# A nanobody interface with a DUF7683 protein

The target is a DUF7683 domain-containing protein from Hyphomicrobiales.

Target sequence: MGIYLVVSLFQRDGDGLTNMLQLEESDLQFFRETLNVPEEDPLLYGEYQINPEANEKIYQRYGFKLDLDKYDCFAGYKTDKL

Starting nanobody, numbered sequentially rather than by an antibody scheme: QVQLVESGGGMVQPGGSLRLSCAASGFTVGDYAMSWVRRAPGKGPEWVSTIQPEEGYTSYADSVKGRFTISRDNAKNTLYLQMNSLKPEDTALYYCATYRLSDGRLTSHWGQGTQVTVSS

The two are predicted to dock like this:
């Protein structure tokens, strides 16, 4: 069973469509710092919204931006436990 | 297909300088964001700097701003990190990295790293 760091994208039009962007464990520390994740949640079991300031830092590191006009975007871990 | 090979690491005294190189193959350096990331002993990866594709805007972590300069030479397909005013806390294995966004995945490609040791 694995856990995956993801960015979840929720379309704002209310249709409930979601997309996910799977990340790697090497991305964890960056997202913890960028989203000011509390020390008691080091694995992002909570759900952390990506605001425009965080999106700018994503651009600075990776060279892409999330479309925050179309999507509400959140970082967190998901498990593939069956 | 994507290959990255870092070089230029070594041992240096505090206050010294080093220039790291990253030779890239399988893609054109100027077409993708390129980063330096470092891993100090007992710590996870720490982002250091990124240069953007095409126009080449640069960004730096606060801990290195003013001391490190990222650059690239598109004709040689090579990324550089000029490190000045080195401190013991800069001691780490330095990787160059690039990223791909496809199939619902952000995938990082890394080299093997080059060791920088800052010690008296």
């Amino acid at each position: 069973m694995g856990i995956y760091l993801v960015v979840s994208l929720f379309q704002r039009d209310g249709d409930g469509l979601t997309n996910m962007l799977q990340l790697e464990e090497s991305d964890l520390q960056f997202f913890r710092e960028t989203l000011n994740v509390p020390e008691e949640d080091p694995l992002l079991y909570g759900e952390y919204q990506i605001n425009p300031e965080a999106n700018e830092k994503i651009y600075q590191r990776y060279g892409f931006k999330l479309d925050l006009d179309k999507y509400d975007c959140f970082a967190g871990y998901k498990t593939d436990k069956l | 297909q994507v290959q990255l090979v870092e070089s230029g690491g070594g041992m240096v005294q505090p206050g010294g300088s080093l220039r790291l190189s990253c030779a890239a193959s399988g893609f054109t350096v100027g077409d993708y964001a390129m980063s330096w990331v470092r891993r100090a002993p007992g710590k996870g990866p720490e982002w250091v700097s990124t240069i953007q594709p095409e126009e080449g805007y640069t960004s730096y972590a606060d801990s290195v701003k003013g001391r490190f300069t990222i650059s690239r030479d598109n004709a040689k397909n090579t990324l550089y990190l000029q490190m000045n005013s080195l401190k013991p806390e800069d001691t780490a294995l330095y990787y160059c990295a690039t990223y791909r966004l496809s199939d619902g995945r952000l995938t990082s490609h890394w080299g093997q790293g080059t060791q920088v040791t800052v010690s008296s």

Every structure and every effect on binding described here is a computational prediction, not a measurement.

## CDR2 and CDR3 around the target's Tyr59 and Tyr62

Trial 1 makes two swaps, Gln52Val and Leu106Phe, in the starting nanobody, which is our reference until a variant outranks it. Gln52, in CDR2, lies against the target's Tyr59 and hydrogen-bonds to its backbone. Leu106, in CDR3, sits among the target's Leu21, Leu23, Tyr62 and Phe64, with its main chain bonded to that of target Gln22.

The binder with both swaps is predicted to underperform the reference by a wide margin, and it has no reliable placement on the target. Valine cannot make a side-chain hydrogen bond, and phenylalanine may crowd the hydrophobic patch, but either swap could be responsible.

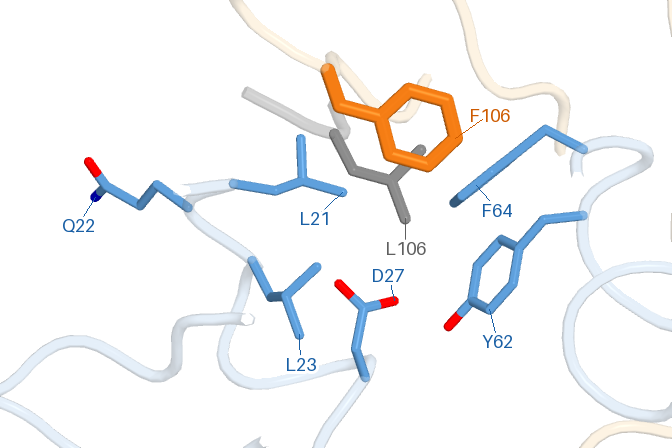
Leu106Phe overlaid on the reference pose, with the old side chain gray, the new one orange, and target residues including Leu21, Leu23, Tyr62 and Phe64 blue. The close-ups each come from a single predicted structure, whose polar contacts are dashed; the text goes by what most predictions agree on, which may be fewer bonds.

Trial 2 combines Gln52Asn with Tyr99Arg. The first shortens the side chain that reaches target Tyr59, and the second replaces a CDR3 ring that rests on target Tyr62. With these swaps, the binder is expected to hold the target far less firmly. The docking is too uncertain to give new contacts. Trading an aromatic contact for a flexible, charged side chain could be costly, though its share of the loss is unknown.

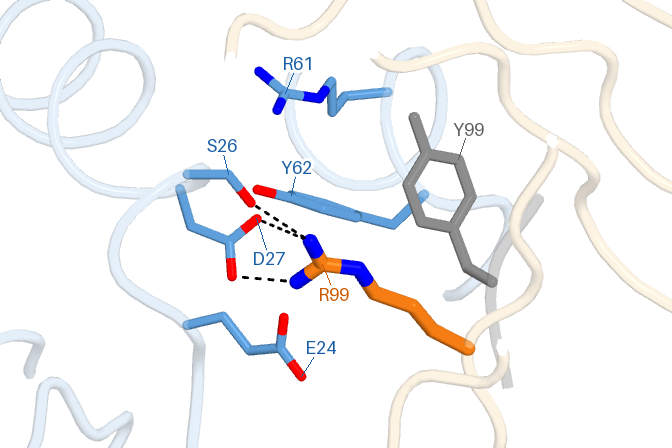
Tyr99Arg with the target's Glu24, Ser26, Asp27, Arg61 and Tyr62.

Trial 3 tries Tyr99Met and Ser108Asn. Besides the ring on target Tyr62, this changes a CDR3 serine whose backbone hydrogen-bonds to target Glu24. Incorporating the pair sharply reduces predicted affinity, and no convincing complex emerges. Methionine is hydrophobic but has no flat face, so shape may matter at binder position 99, if the asparagine is not to blame.

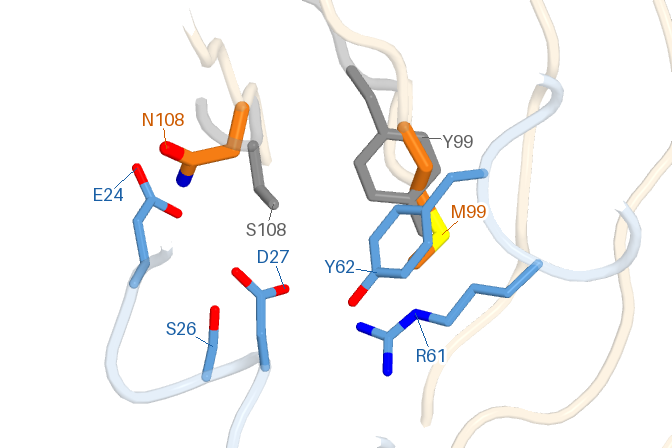
Tyr99Met and Ser108Asn superposed on the reference, near target Glu24, Asp27, Arg61 and Tyr62.

Trial 4 puts Tyr99His and Ser108Asp at the same binder positions, the partners of target Tyr62 and Glu24. Computed affinity falls steeply, leaving the binding geometry unresolved. Histidine is a smaller, more polar ring, and aspartate brings negative charge toward the target's Glu24 and Asp27. Both are plausible liabilities.

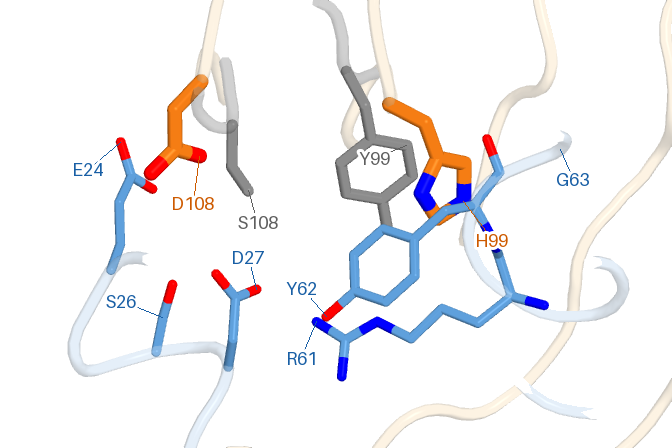
Tyr99His and Ser108Asp on the reference pose, with target Glu24, Asp27, Arg61 and Tyr62.

Trial 5 makes the single swap Leu106Lys, at the leucine surrounded by target Leu21, Leu23, Tyr62 and Phe64. This variant's predicted affinity is similar to that of the reference, and the leucine stays.

The lysine keeps the main-chain bond to target Gln22. It lies along the target's Leu23, Asp27, Tyr62 and Phe64, no longer touching Leu21, and forms salt bridges with target Glu24 and Asp27. Elsewhere, binder Ser59 gains a hydrogen bond to the backbone of target Gln60, while binder Pro45 leaves target Ser26. Lysine's methylenes probably stand in for much of the leucine, with the charged tip making up for what is lost.

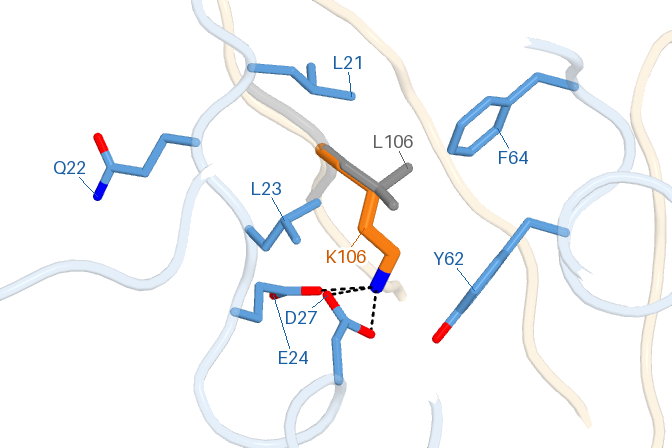
Leu106Lys among the target's Leu21, Gln22, Leu23, Glu24, Asp27, Tyr62 and Phe64.

Trial 6 introduces Ser59Arg and Ser108Arg. Binder Ser59, in CDR2, touches target Gln60, while Ser108 makes the backbone bond to target Glu24. The change hurts modelled binding badly, and neither arginine can be placed with confidence. One or both may be too bulky; nearby acidic residues on the target do not seem to guarantee a welcome for positive charge.

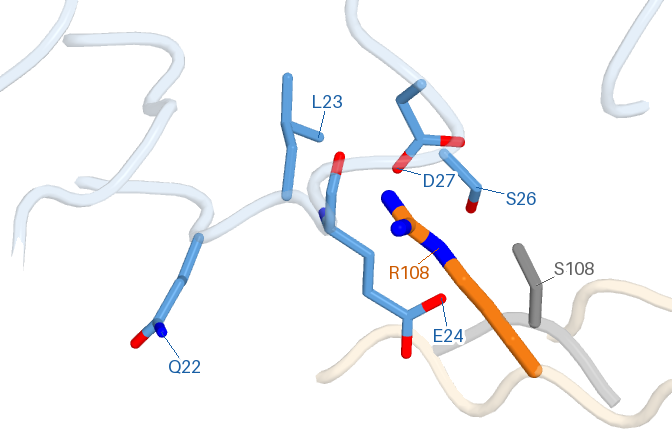
Ser108Arg laid onto the reference pose beside target Gln22, Leu23, Glu24, Ser26 and Asp27.

Trial 7 takes Gln52Asn alone, changing the residue that leans on target Tyr59 and bonds to its backbone. This binder is predicted to underperform the reference, and its orientation is uncertain. Asparagine has the same amide on a chain one methylene shorter, which suggests that reach matters. The loss is milder than in trial 2, so Tyr99Arg probably adds damage of its own there.

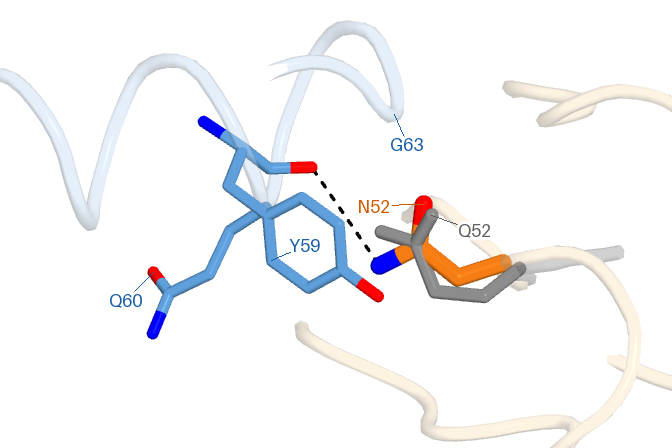
Gln52Asn with the target's Tyr59, Gln60 and Gly63.

## The rim and the CDR3 contacts

Trial 8 pairs Tyr57Phe in CDR2 with Ser102Phe in CDR3. Neither original residue touches the target consistently. With the two phenylalanines, the binder is expected to hold the target much less firmly, and it finds no dependable pose. The contacts do not explain this, although altered loop shape is a possibility.

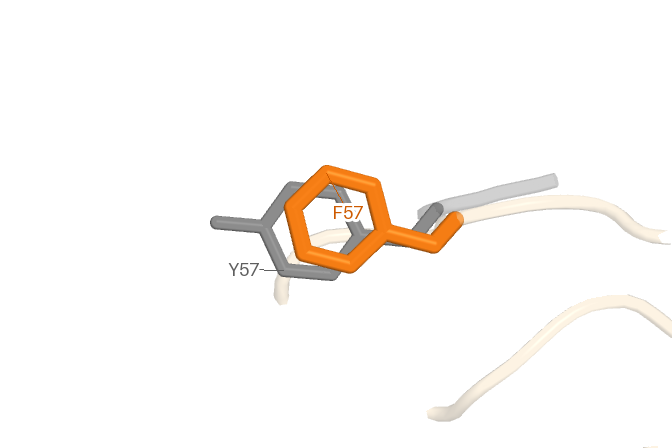
Tyr57Phe, with no target residue near enough to be drawn.

Trial 9 tests Tyr99Asp by itself, replacing the ring that meets target Tyr62. Incorporating aspartate greatly reduces computed affinity and leaves no interpretable interface. Here the loss belongs to binder position 99 alone. A short carboxylate presumably cannot cover the target's ring, and it is costly to strip of water.

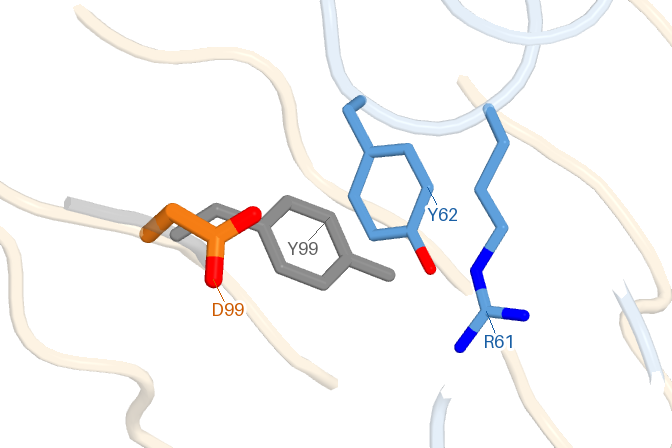
Tyr99Asp overlaid on the reference, with target Arg61 and Tyr62.

Trial 10 makes Arg105Leu. This CDR3 arginine runs alongside Gln22, on a target strand, and hydrogen-bonds to it. Once leucine is in place, predicted affinity falls a long way, and the complex is poorly defined. A branched hydrocarbon may be a poor substitute for a long polar side chain beside that glutamine.

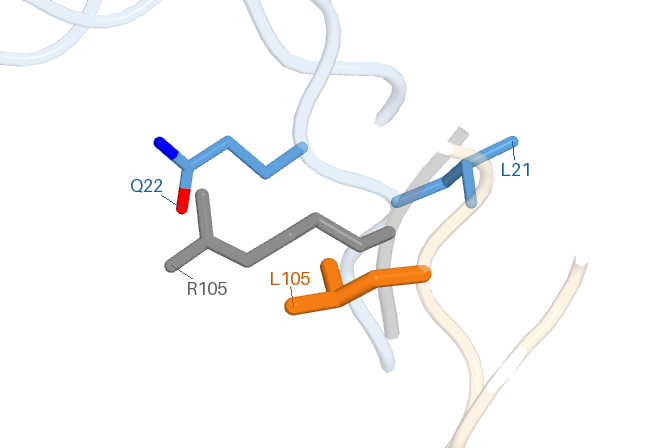
Arg105Leu on the reference pose, next to target Leu21 and Gln22.

Trial 11 joins Gln52Asn, at the contact with target Tyr59, to Tyr57Phe, at a residue with no regular target partner. The variant's modelled affinity is far lower than the reference's, and its contacts cannot be read reliably. The drop exceeds that for Gln52Asn alone, so the hydroxyl of binder Tyr57 may matter, perhaps by supporting CDR2.

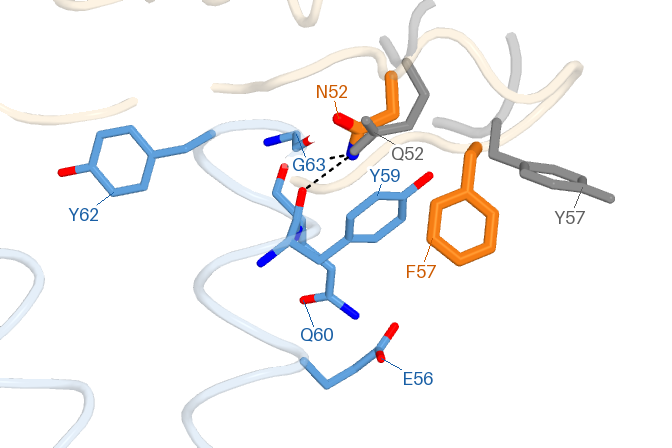
Gln52Asn and Tyr57Phe with the target's Glu56, Tyr59, Gln60, Tyr62 and Gly63.

Trial 12 uses Arg105Ser to put a small polar residue where the arginine lies against target Gln22. The swap is predicted to hurt binding severely, with no trustworthy docking. Taken with the leucine result, this suggests that neither hydrophobicity nor polarity alone is enough. Arginine's length, its charge or both may be needed.

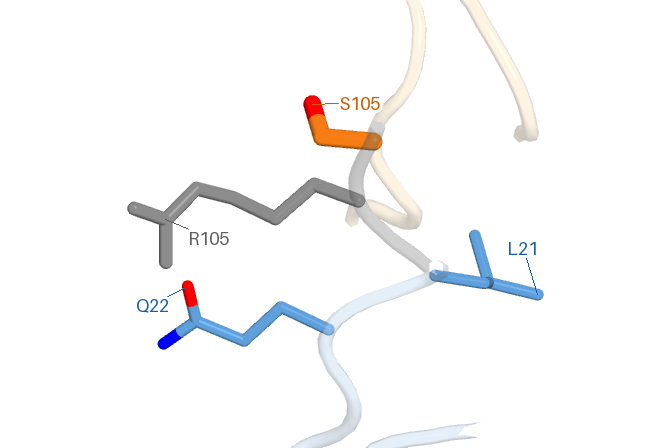
Arg105Ser superposed on the reference beside target Leu21 and Gln22.

Trial 13 makes Glu55Gly, at a CDR2 glutamate with no persistent target contact. The glycine variant falls far short of the reference in predicted binding and has no well-defined position on the target. No lost contact accounts for that. Glycine may loosen the loop that presents binder Gln52, or the missing charge may matter.

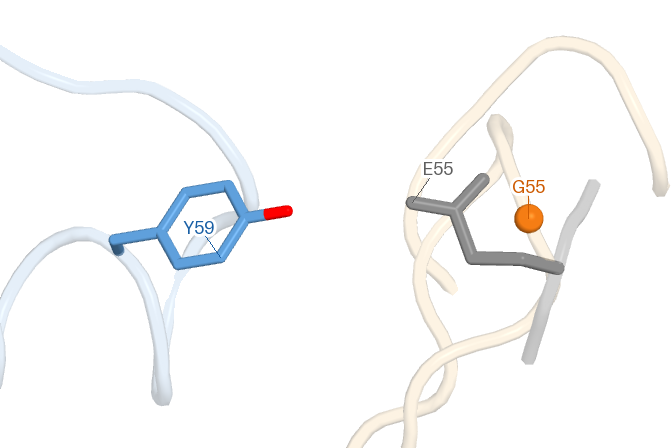
Glu55Gly with the target's Tyr59.

Trial 14 makes Leu101Ile in CDR3, where the leucine touches target Leu21 and Phe64. With isoleucine, the binder is predicted to hold the target far more firmly, and this variant becomes the reference.

Ile101 keeps the contact with target Phe64 and gives up the one with target Leu21, so the contacts alone do not explain the gain. Isoleucine branches closer to the backbone, and my guess is that it steadies CDR3 or fits the phenylalanine better.

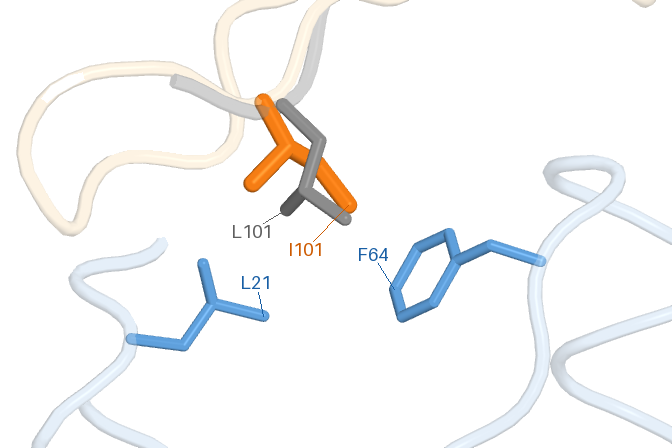
Leu101Ile beside the target's Leu21 and Phe64.

## The target's Tyr59 to Tyr62 helix and its flanks

Trial 15 adds Gln52Phe and Tyr99Glu to the reference, which now carries Ile101. The outgoing residues contact target Tyr59 and Tyr62, respectively. Incorporating both is expected to cut affinity heavily, and no credible binding mode remains. Phenylalanine cannot supply glutamine's hydrogen bond, and glutamate may share aspartate's difficulty at position 99, but the effects cannot be separated.

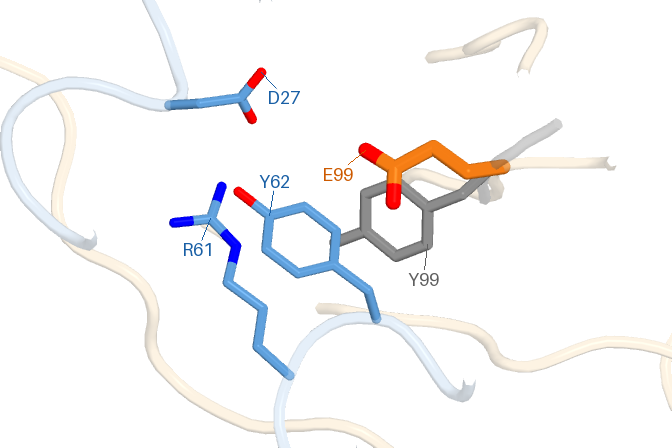
Tyr99Glu laid onto the reference pose with target Asp27, Arg61 and Tyr62.

Trial 16 combines Ser59Tyr and Thr107Arg. Binder Ser59 rests against target Gln60, whereas Thr107, in CDR3, only grazes target Glu24. Predicted affinity rises, and both swaps join Ile101 in the new reference.

The binder's new Tyr59 lies against both Gln60 and Tyr59 of the target; the shared number is a coincidence. Arg107 still only brushes target Glu24, and binder Arg105 loses its hydrogen bond to target Gln22, so that bond appears dispensable. Broader coverage of the helix is an appealing explanation, but arginine could also help through longer-range attraction, and neither swap is tested alone.

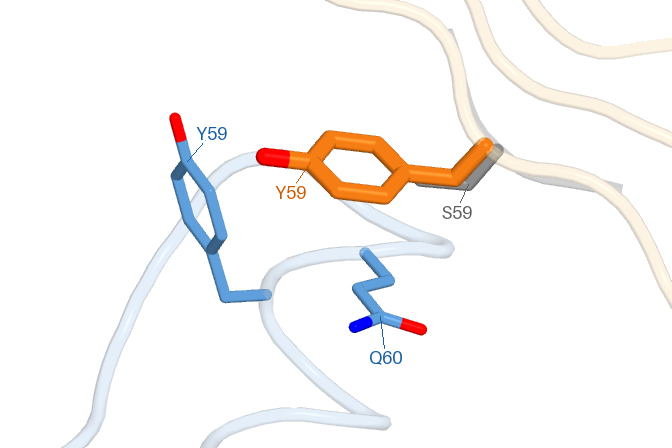
The binder's Ser59Tyr with the target's Tyr59 and Gln60.

Trial 17 pairs Ile101Leu with Leu106Val. Ile101 touches target Phe64, and Leu106 occupies the patch formed by target Leu21, Leu23, Tyr62 and Phe64. The variant's computed affinity is much lower, and its placement is doubtful. Undoing the swap from trial 14 probably contributes, and valine may also be too short to span the patch as leucine does.

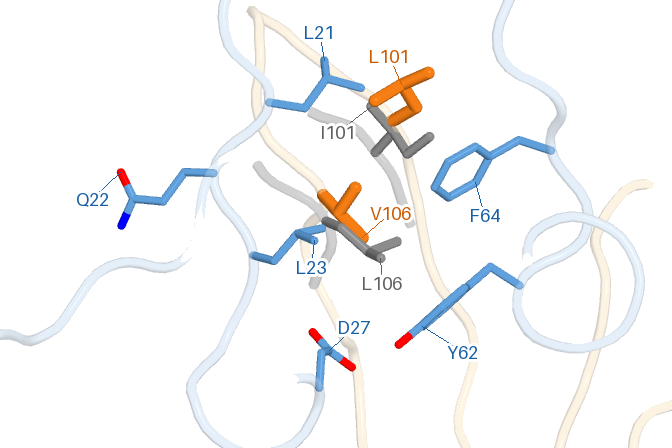
Ile101Leu and Leu106Val with target residues including Leu21, Leu23, Tyr62 and Phe64.

Trial 18 makes Thr50His and Tyr99Ile. Thr50, in CDR2, nestles against target Gln60 and Arg61 and hydrogen-bonds to their backbone, while Tyr99 meets target Tyr62. The change greatly hurts predicted binding, leaving no secure model of the complex. Histidine may not fit the threonine's close quarters, and isoleucine lacks the aromatic face; either might suffice.

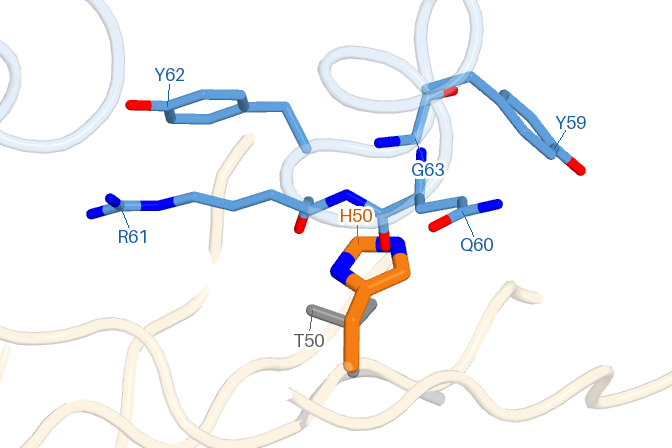
Thr50His overlaid on the reference, alongside target Tyr59, Gln60, Arg61, Tyr62 and Gly63.

Trial 19 tests Gln52His. In the current reference, the glutamine lies on target Tyr59 and bonds to the backbone of target Tyr59 and Gln60. The binder with histidine roughly matches the reference in predicted binding, so glutamine is retained.

His52 preserves those interactions and also touches target Gly63, while the contact between binder Tyr59 and target Tyr59 disappears. A ring nitrogen can apparently donate a hydrogen bond from about where glutamine's amide does, which asparagine may struggle to manage.

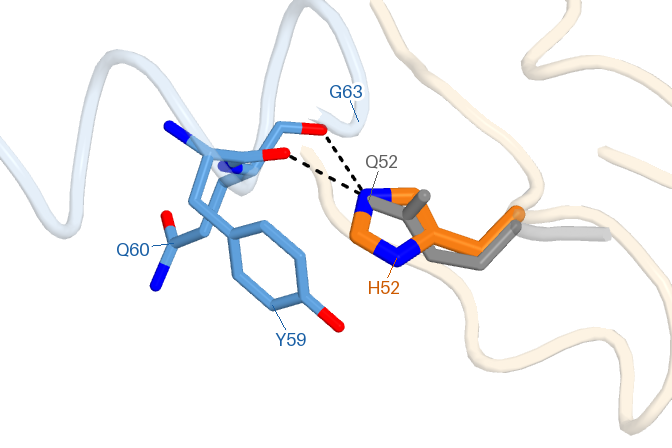
Gln52His beside the target's Tyr59, Gln60 and Gly63.

## The interface as a whole

The best design is the one from trial 16, carrying Ser59Tyr, Leu101Ile and Thr107Arg. It ranks far above the start in predicted binding, with moderate confidence in its modelled interface.

Final sequence: QVQLVESGGGMVQPGGSLRLSCAASGFTVGDYAMSWVRRAPGKGPEWVSTIQPEEGYTYYADSVKGRFTISRDNAKNTLYLQMNSLKPEDTALYYCATYRISDGRLRSHWGQGTQVTVSS

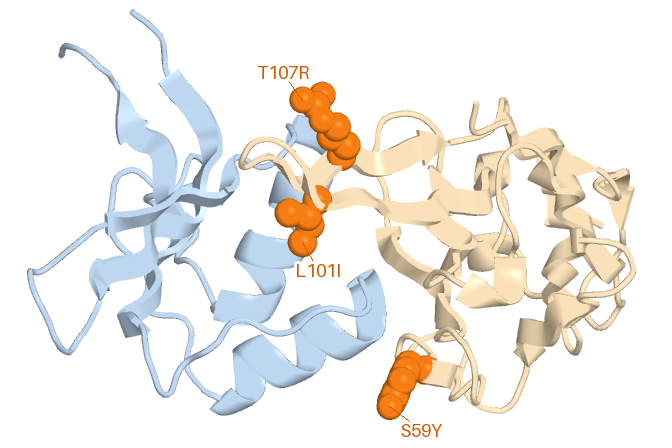
The final complex, with the target pale blue, the binder pale orange and the side chains that differ from the start shown as orange spheres.

The predictions favor a binder that covers the target's Leu21, Leu23, Tyr62 and Phe64 with closely fitting CDR3 side chains. That means isoleucine over leucine at position 101, and tyrosine at 99, where every variant with a replacement fares much worse, although only aspartate is tested alone. Position 106 suits an aliphatic chain with enough reach, either leucine or lysine. Alongside, the main chain of binder Gly104 and Leu106 pairs with target Gln22, and that of Ser108 bonds to target Glu24. Arginine is preferred to leucine or serine at binder position 105.

At the target helix, the models favor hydrogen bonds to the backbone, supplied by binder Ser35, Thr50 and a glutamine or histidine at 52. Tyrosine at binder position 59 is favored together with arginine at 107. The framework's Pro45 and Trp110 touch target Ser26, and its Trp47 meets target Phe30 and Arg61, though no trial probes these positions or Ser35.

The predictions argue against shortening binder Gln52, putting an acid at 99 or introducing glycine at 55. Paired swaps also suggest caution with phenylalanine or valine at 106, larger residues at 50 and 108, and removal of the Tyr57 hydroxyl. They favor preserving the loops around the interface, even at positions that make no steady contact with the target.